# A nanobody against a VapC family toxin

A tyrosine stood out on one helix of the target, offering an aromatic ring to lean on and a hydroxyl for hydrogen bonding. Around it lay leucines, an isoleucine, and polar side chains including a lysine, a glutamate and several asparagines. The target was a VapC family toxin from a type II toxin-antitoxin system of Gemmataceae, and the binder was a 117-residue nanobody. All structures and effects on binding described here were computational estimates, untested by experiment.

Target sequence: MLYLLDTDTFSLYLRGHLKVLGQVINHPASDLAVPIISVEELWSGWWTATRQAKSTGQAAYAYDQLTGTINELKNWLVVSFPDPAILRYHGLQRQKLNIGGNDLKIAAIALELSAVVVTRNTRDFGRVAGLALEDWSQ

Starting nanobody: DVQLVESGGGVVQPGGSLRLSCVASGYTSDIALYGWYRQAPGKEREKVAHILTDGSTDYADSAKGRFTISRDESKNTVYLQMNSLRPEDTAAYYCRAYRLFISESYWGQGTLVTVSS

Structure prediction before any mutation:
Amino acid sequence: MLYLLDTDTFSLYLRGHLKVLGQVINHPASDLAVPIISVEELWSGWWTATRQAKSTGQAAYAYDQLTGTINELKNWLVVSFPDPAILRYHGLQRQKLNIGGNDLKIAAIALELSAVVVTRNTRDFGRVAGLALEDWSQ
Amino acid sequence: DVQLVESGGGVVQPGGSLRLSCVASGYTSDIALYGWYRQAPGKEREKVAHILTDGSTDYADSAKGRFTISRDESKNTVYLQMNSLRPEDTAAYYCRAYRLFISESYWGQGTLVTVSS
Repeated sequence: MLYLLDTDTFSLYLRGHLKVLGQVINHPASDLAVPIISVEELWSGWWTATRQAKSTGQAAYAYDQLTGTINELKNWLVVSFPDPAILRYHGLQRQKLNIGGNDLKIAAIALELSAVVVTRNTRDFGRVAGLALEDWSQ
Repeated sequence: DVQLVESGGGVVQPGGSLRLSCVASGYTSDIALYGWYRQAPGKEREKVAHILTDGSTDYADSAKGRFTISRDESKNTVYLQMNSLRPEDTAAYYCRAYRLFISESYWGQGTLVTVSS
């Protein structure tokens, strides 16, 4: 069974959240994945911080965060957003589910892979028909 | 390189108590989590308890109210106090340490707990 961690859940893992960390370490690495969408969100945040830094200390901190994210991702399967998932995402968009665009892309990837989305936002993801969900923060 | 050595296992009657100890040595300064796990014959290894370096704890349902995980940072030791022991608690008990950013677990050799009348 493949578990696809959304951006928020992967961020909790990186910060050492007790329950999320406990779940991650008790799953085989081969069952765990992060969507490229979540990598993009995390990277964009710290990359923006490097561009906006007003001191050498701020710049160094932002680069340290980017470096830490990359070093951790070496231990994870990162799944792409390929043509079939993009087509599914466009189909989900037409349903007008009032779900953020990046979350909807993650859902589309999960549906193509028959993966479980691991998220704290079960309300929004629950609007996507056929999507299996878990919340590892509980 | 972290080495974990468990002790404190033994034979005890139902309703009894045991305290397991796990001494950590080597480079321990960036361990994110310590835990106790157990494996009964013919069963999968399962979480008993986790403890973070900030003292936060989490327990399996089977351990809540009976078992307490704790840490003595000065002795680099993690404990599992087991009270109200039952035959179902019979298992090999393993200490685990997890280092987050290299995603590595270190395991002890295990210590046997037998609960029998």

Residues were numbered sequentially along each chain, without an antibody numbering scheme. Each variant was built on the best design so far, the current lead, and compared with it. The starting nanobody was the first to hold that place.

## Around the target's Tyr13 and Lys19

The first variant, Tyr98→Phe in the nanobody's CDR3, ranked far worse than the starting design. Tyr98 had hydrogen-bonded to the target's Tyr13 while resting against the target's Leu21 and Ile25. Phenylalanine kept the ring but lacked the hydroxyl, and the variant could not be placed reliably on the target. That suggested the hydrogen bond helped to position the loop, beyond what hydrophobic contact could do alone.

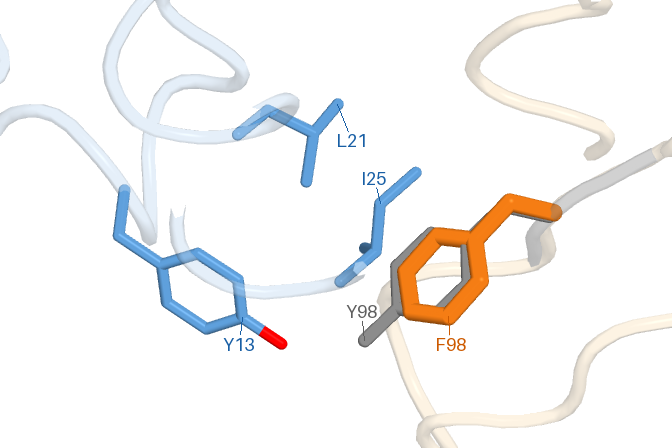
Tyr98→Phe, overlaid on the earlier pose near target Tyr13, Leu21 and Ile25, with the old side chain in gray, the new one in orange and target residues in blue. Only one of the repeated predictions is pictured each time, with dashes for its possible hydrogen bonds; the text follows the consensus of the predictions, so the two can differ.

Leu100→Ile, further along CDR3, scored far below the current lead. Leu100 had nestled against the target's Tyr13 and Leu14, whereas with isoleucine no dependable binding arrangement emerged. The two side chains have the same size and similar hydrophobicity, but isoleucine branches closer to the backbone, so shape probably mattered here.

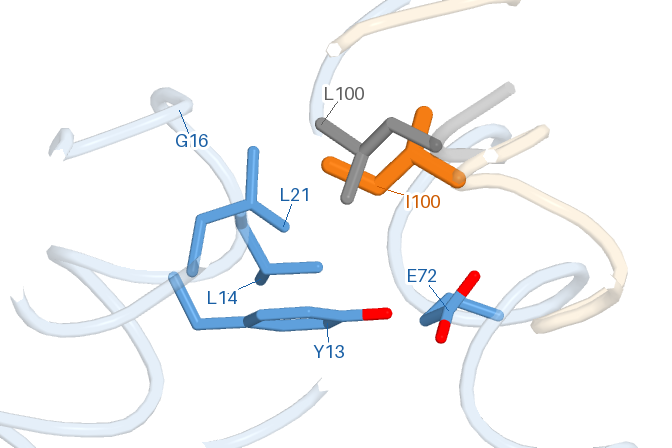
Leu100→Ile beside target Tyr13, Leu14 and Leu21.

With Asp58→Trp in CDR2, the nanobody was expected to be a much weaker binder. The aspartate had lain against the target's Leu18 and Lys19 and formed a salt bridge with the lysine. Tryptophan removed the negative charge and added a bulky ring, and the modeled complex became uncertain. Either the lost pairing or crowding could have been responsible.

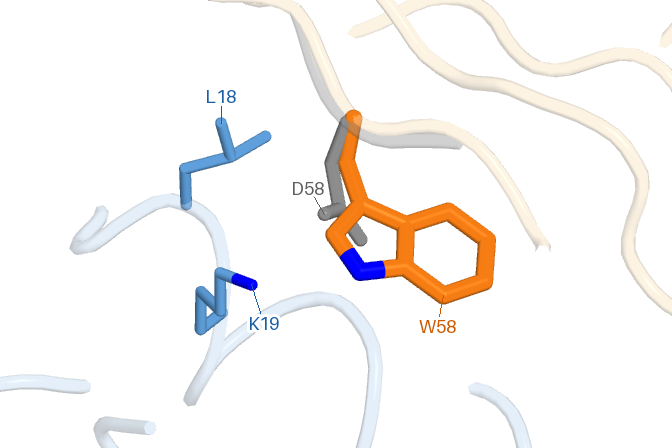
Asp58→Trp, overlaid on the earlier pose next to target Leu18 and Lys19.

## CDR3 and a position in CDR1

Phe101→Arg in CDR3 ranked far worse than the current lead. The phenylalanine had only grazed the target's Leu14, Asn71, Glu72 and Asn75. Arginine might in principle have paired with Glu72, yet no convincing complex formed in the model. Such light contacts did not explain so large a drop, although the ring may have helped shape the loop.

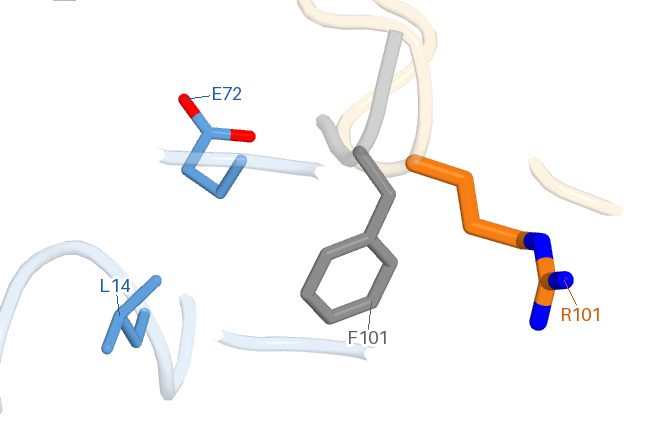
Phe101→Arg, overlaid on the earlier pose near target Leu14 and Glu72.

Ser29→Leu/Ile102→Val, in CDR1 and CDR3 respectively, ranked better and became the current lead. Position 29 had no lasting contact with the target as either residue. Ile102 had brushed the target's Asn75, and the smaller valine brushed both Glu72 and Asn75, while the nanobody's Ser103 lost its hydrogen bond to the target's Tyr13. These shifts offered no clear reason for the gain, and this comparison could not divide the credit between the changes. Both were carried forward.

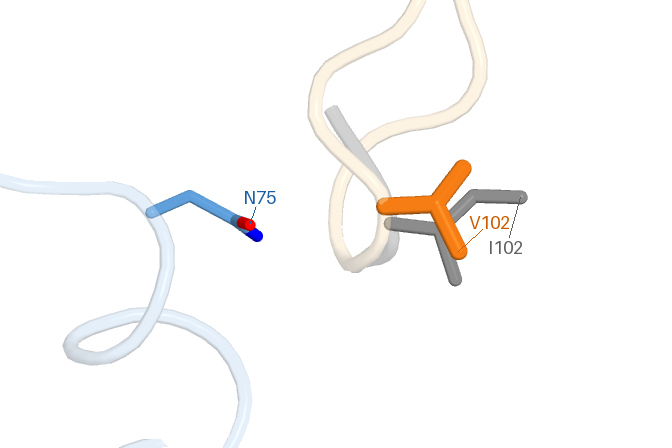
Ile102→Val, one part of the paired variant, beside target Asn75.

Val102→Leu scored below the new lead. Valine had lightly touched the target's Glu72 and Asn75, whereas leucine skimmed only Asn75. Nearby, the nanobody's Leu100 regained a contact with the target's Leu14 that the current lead had lacked, so an added contact did not guarantee a better design. Valine's compact, branched shape may have suited the loop better, and it stayed.

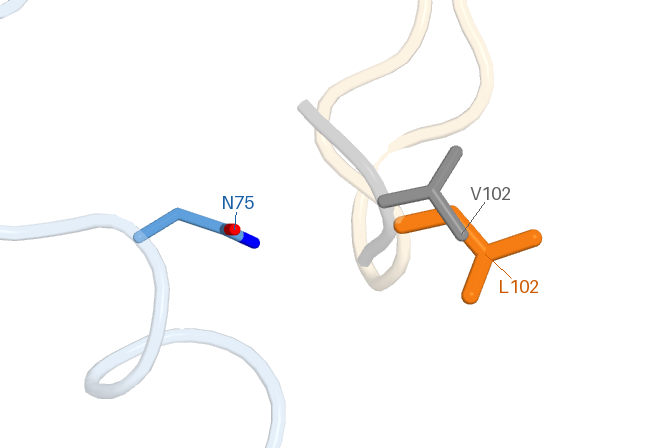
Val102→Leu next to target Asn75.

Leu100→Phe was expected to make a far weaker binder. In the current lead, Leu100 sat against the target's Tyr13. An aromatic ring might have stacked on that tyrosine, but the variant had no well-defined position on the target. The larger, more rigid side chain may simply not have fitted.

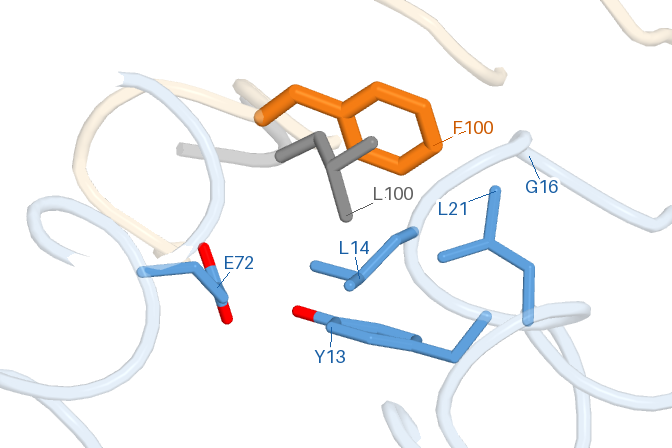
Leu100→Phe, overlaid on the earlier pose among target Tyr13, Leu14, Leu21 and Glu72.

Leu100→Ala also ranked far worse. Alanine removed most of the hydrocarbon that had met the target's Tyr13, and the modeled interface was again unreliable. With a larger residue, a smaller one and an isomer all faring badly, the likeliest reading was that this spot called for both the volume and the shape of leucine.

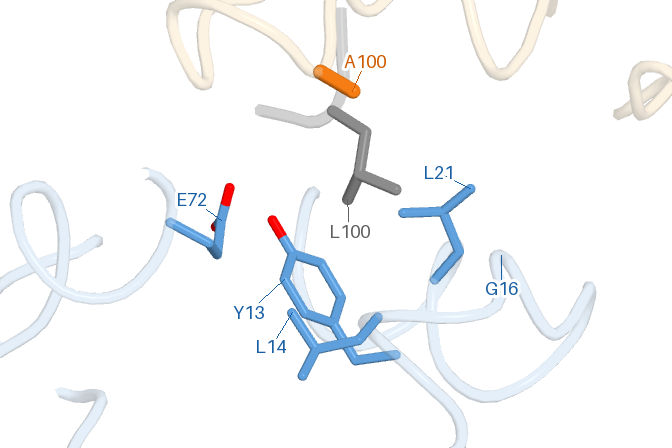
Leu100→Ala, overlaid on the earlier pose among target Tyr13, Leu14, Leu21 and Glu72.

Phe101→Arg, now made in the design carrying Leu29 and Val102, scored far below the current lead. In this background Phe101 lay firmly against the target's Gly68 and Glu72, and its backbone hydrogen-bonded to the target's Asn75. With arginine, no trustworthy placement was found. Glycine has no side chain and can leave a shallow patch on a helix, which a flat ring plausibly covered better than a flexible, charged chain.

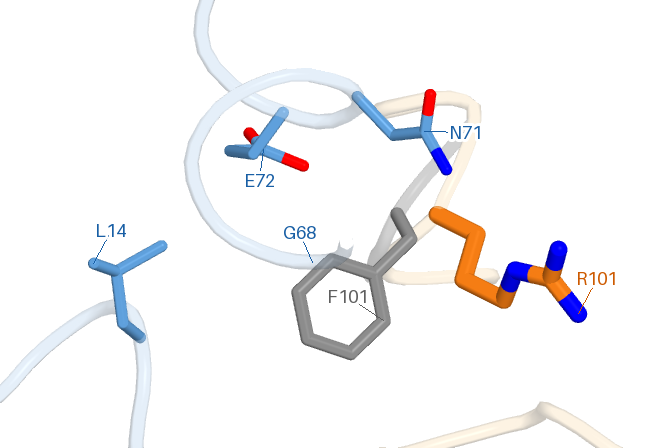
Phe101→Arg, overlaid on the earlier pose near target Leu14, Gly68, Asn71 and Glu72.

Glu104→Lys, a charge reversal in CDR3, ranked better and was kept in the current lead. Neither side chain made a persistent contact with the target, so direct interactions did not account for the result. One possibility was a longer-range electrostatic effect, since the neighboring stretch of the loop lay by the target's negatively charged Glu72.

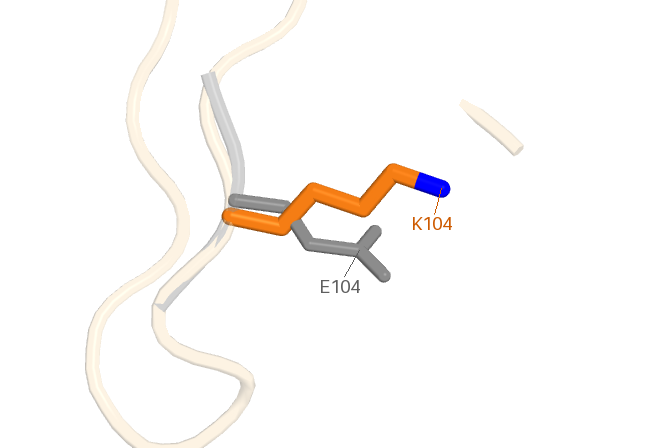
Glu104→Lys, with no target residue close enough to be drawn.

## Along the target's Leu18 to Asn26 helix and beside Gly68

Leu33→Ser/Phe101→Ser was expected to bind far more weakly than the current lead. Leu33, in CDR1, had covered the target's Leu21 and Ile25. Phe101 had rested on the target's Gly68 and Glu72, with its backbone now hydrogen-bonded to Glu72. Small polar serines removed hydrophobic surface in both places, and the model could not settle on a complex. Either loss might have sufficed, so neither change could be blamed alone.

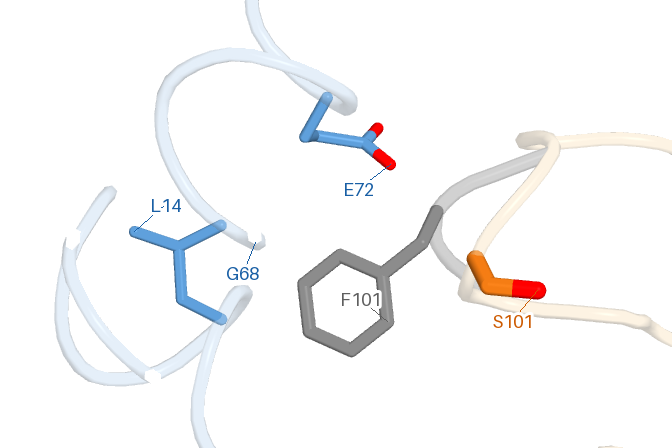
Phe101→Ser, one part of the paired variant, overlaid on the earlier pose near target Leu14, Gly68 and Glu72.

For Tyr98→Arg, the ranking was far worse. Tyr98 had still been hydrogen-bonded to the target's Tyr13 and pressed against Leu21 and Ile25, and arginine left the binding geometry in doubt. Arginine can donate hydrogen bonds, but it would have brought a charge to a largely hydrophobic patch. Taken with the phenylalanine result, this suggested that the position needed the ring and the hydroxyl together.

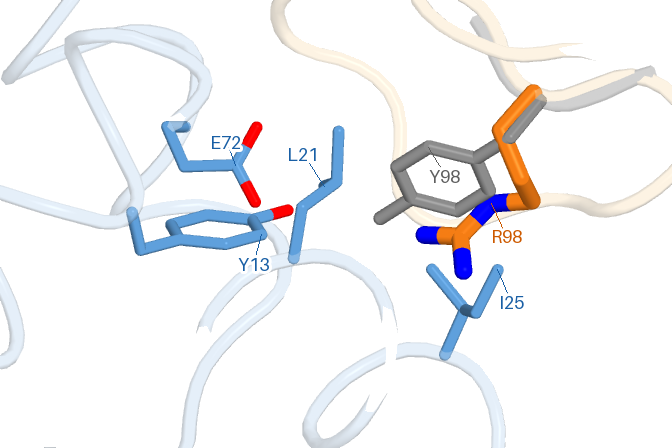
Tyr98→Arg, overlaid on the earlier pose near target Tyr13, Leu21, Ile25 and Glu72.

Leu52→Phe/Arg96→Val scored far below the current lead. Leu52, in CDR2, had leaned on the target's Leu18. Arg96, in CDR3, had lain along the target's Ile25 and hydrogen-bonded both to that residue's backbone and to Asn26. The variant yielded no credible docked structure. Valine's side chain could not supply those hydrogen bonds, and phenylalanine may have crowded Leu18, but the two effects could not be separated.

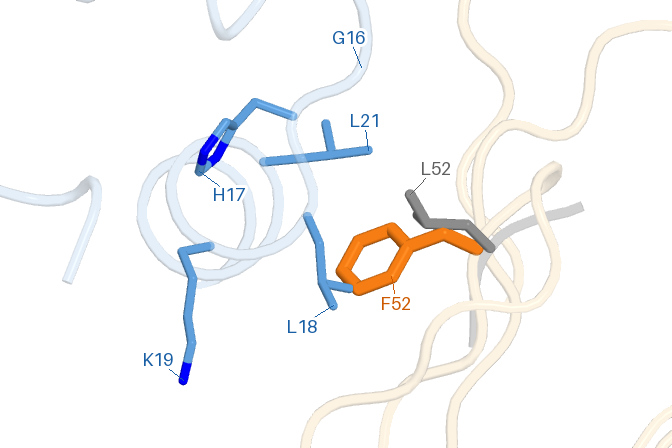
Leu52→Phe, one part of the paired variant, overlaid on the earlier pose near target Leu18, Lys19 and Leu21.

Phe101→Arg, this time alongside Lys104, again ranked far worse. The change removed the ring that lay over the target's Gly68 and Glu72, and the nanobody's placement became unreliable. Arginine had now fared badly in three backgrounds, so a nearby acidic residue on the target was evidently not enough to make a positive charge useful at this position.

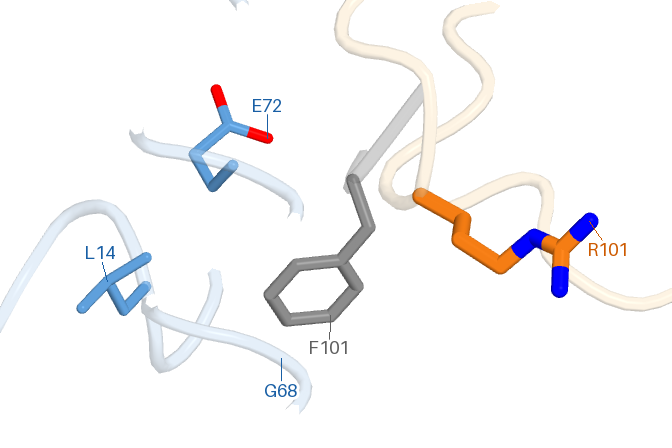
Phe101→Arg, overlaid on the earlier pose beside target Leu14, Gly68 and Glu72.

## CDR1 and CDR2

Leu29→Ser, which restored the starting residue in CDR1, was expected to be a weaker binder than the current lead. Neither residue engaged the target consistently, so the contacts gave no explanation. This variant did isolate one half of the earlier paired change, showing that leucine was favored here, at least in this background. It may have acted through the conformation of CDR1, and it was retained.

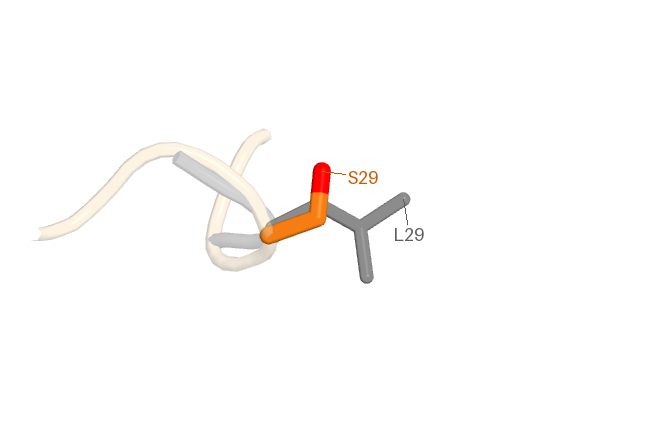
Leu29→Ser, with no target residue near enough to be shown.

Leu52→Val in CDR2 scored above the current lead and replaced it. Valine kept the contact that leucine had made with the target's Leu18, and the nanobody's Ser56 now came to rest against Leu18 as well. A shorter hydrophobic side chain may have let the loop settle more closely around that residue. This reading was compatible with the poor showing of phenylalanine, although that variant had also lost Arg96.

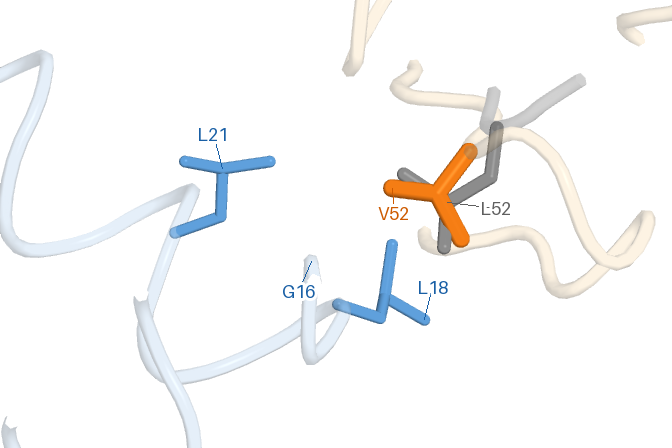
Leu52→Val near target Gly16, Leu18 and Leu21.

## The whole interface

That variant was the best design overall. It carried Ser29→Leu/Leu52→Val/Ile102→Val/Glu104→Lys, ranked far better than the starting nanobody, and had a confidently predicted interface.

Final nanobody: DVQLVESGGGVVQPGGSLRLSCVASGYTLDIALYGWYRQAPGKEREKVAHIVTDGSTDYADSAKGRFTISRDESKNTVYLQMNSLRPEDTAAYYCRAYRLFVSKSYWGQGTLVTVSS

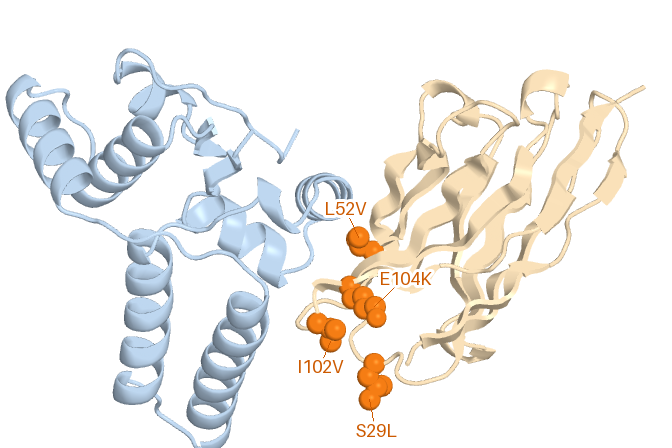
The whole final complex, with the target in pale blue, the nanobody in pale orange and the side chains that differ from the start as orange spheres.

The predictions favored a binder that covered the target's Tyr13, Leu14, Leu21 and Ile25 with closely fitting side chains. On the nanobody, that meant tyrosine at 98 to combine a ring with a hydrogen bond, leucine specifically at 100, and leucine at 33, though the last was changed only as part of a pair. Phenylalanine at 101 covered the target's Gly68 and Glu72, while the small Val52, joined by Ser56, met the target's Leu18.

Polar partners surrounded this core. The nanobody's Asp58 paired with the target's Lys19, Arg96 and the framework residue Tyr37 hydrogen-bonded to the target's Asn26, and Arg96 also held the backbone of Ile25. Ser103 and the backbone of nanobody residues 101 and 102 formed hydrogen bonds along the target's Glu72 and Asn75. Valine was preferred to leucine at 102, and Leu29 and Lys104 were favored without any steady contact with the target.

The predictions argued against arginine at nanobody positions 98 or 101, removing the hydroxyl at 98, altering the size or branching at 100, and exchanging the charge at 58 for bulk. The improvements they favored came from modest changes at the rim of the interface and beyond it, with the central side chains left intact.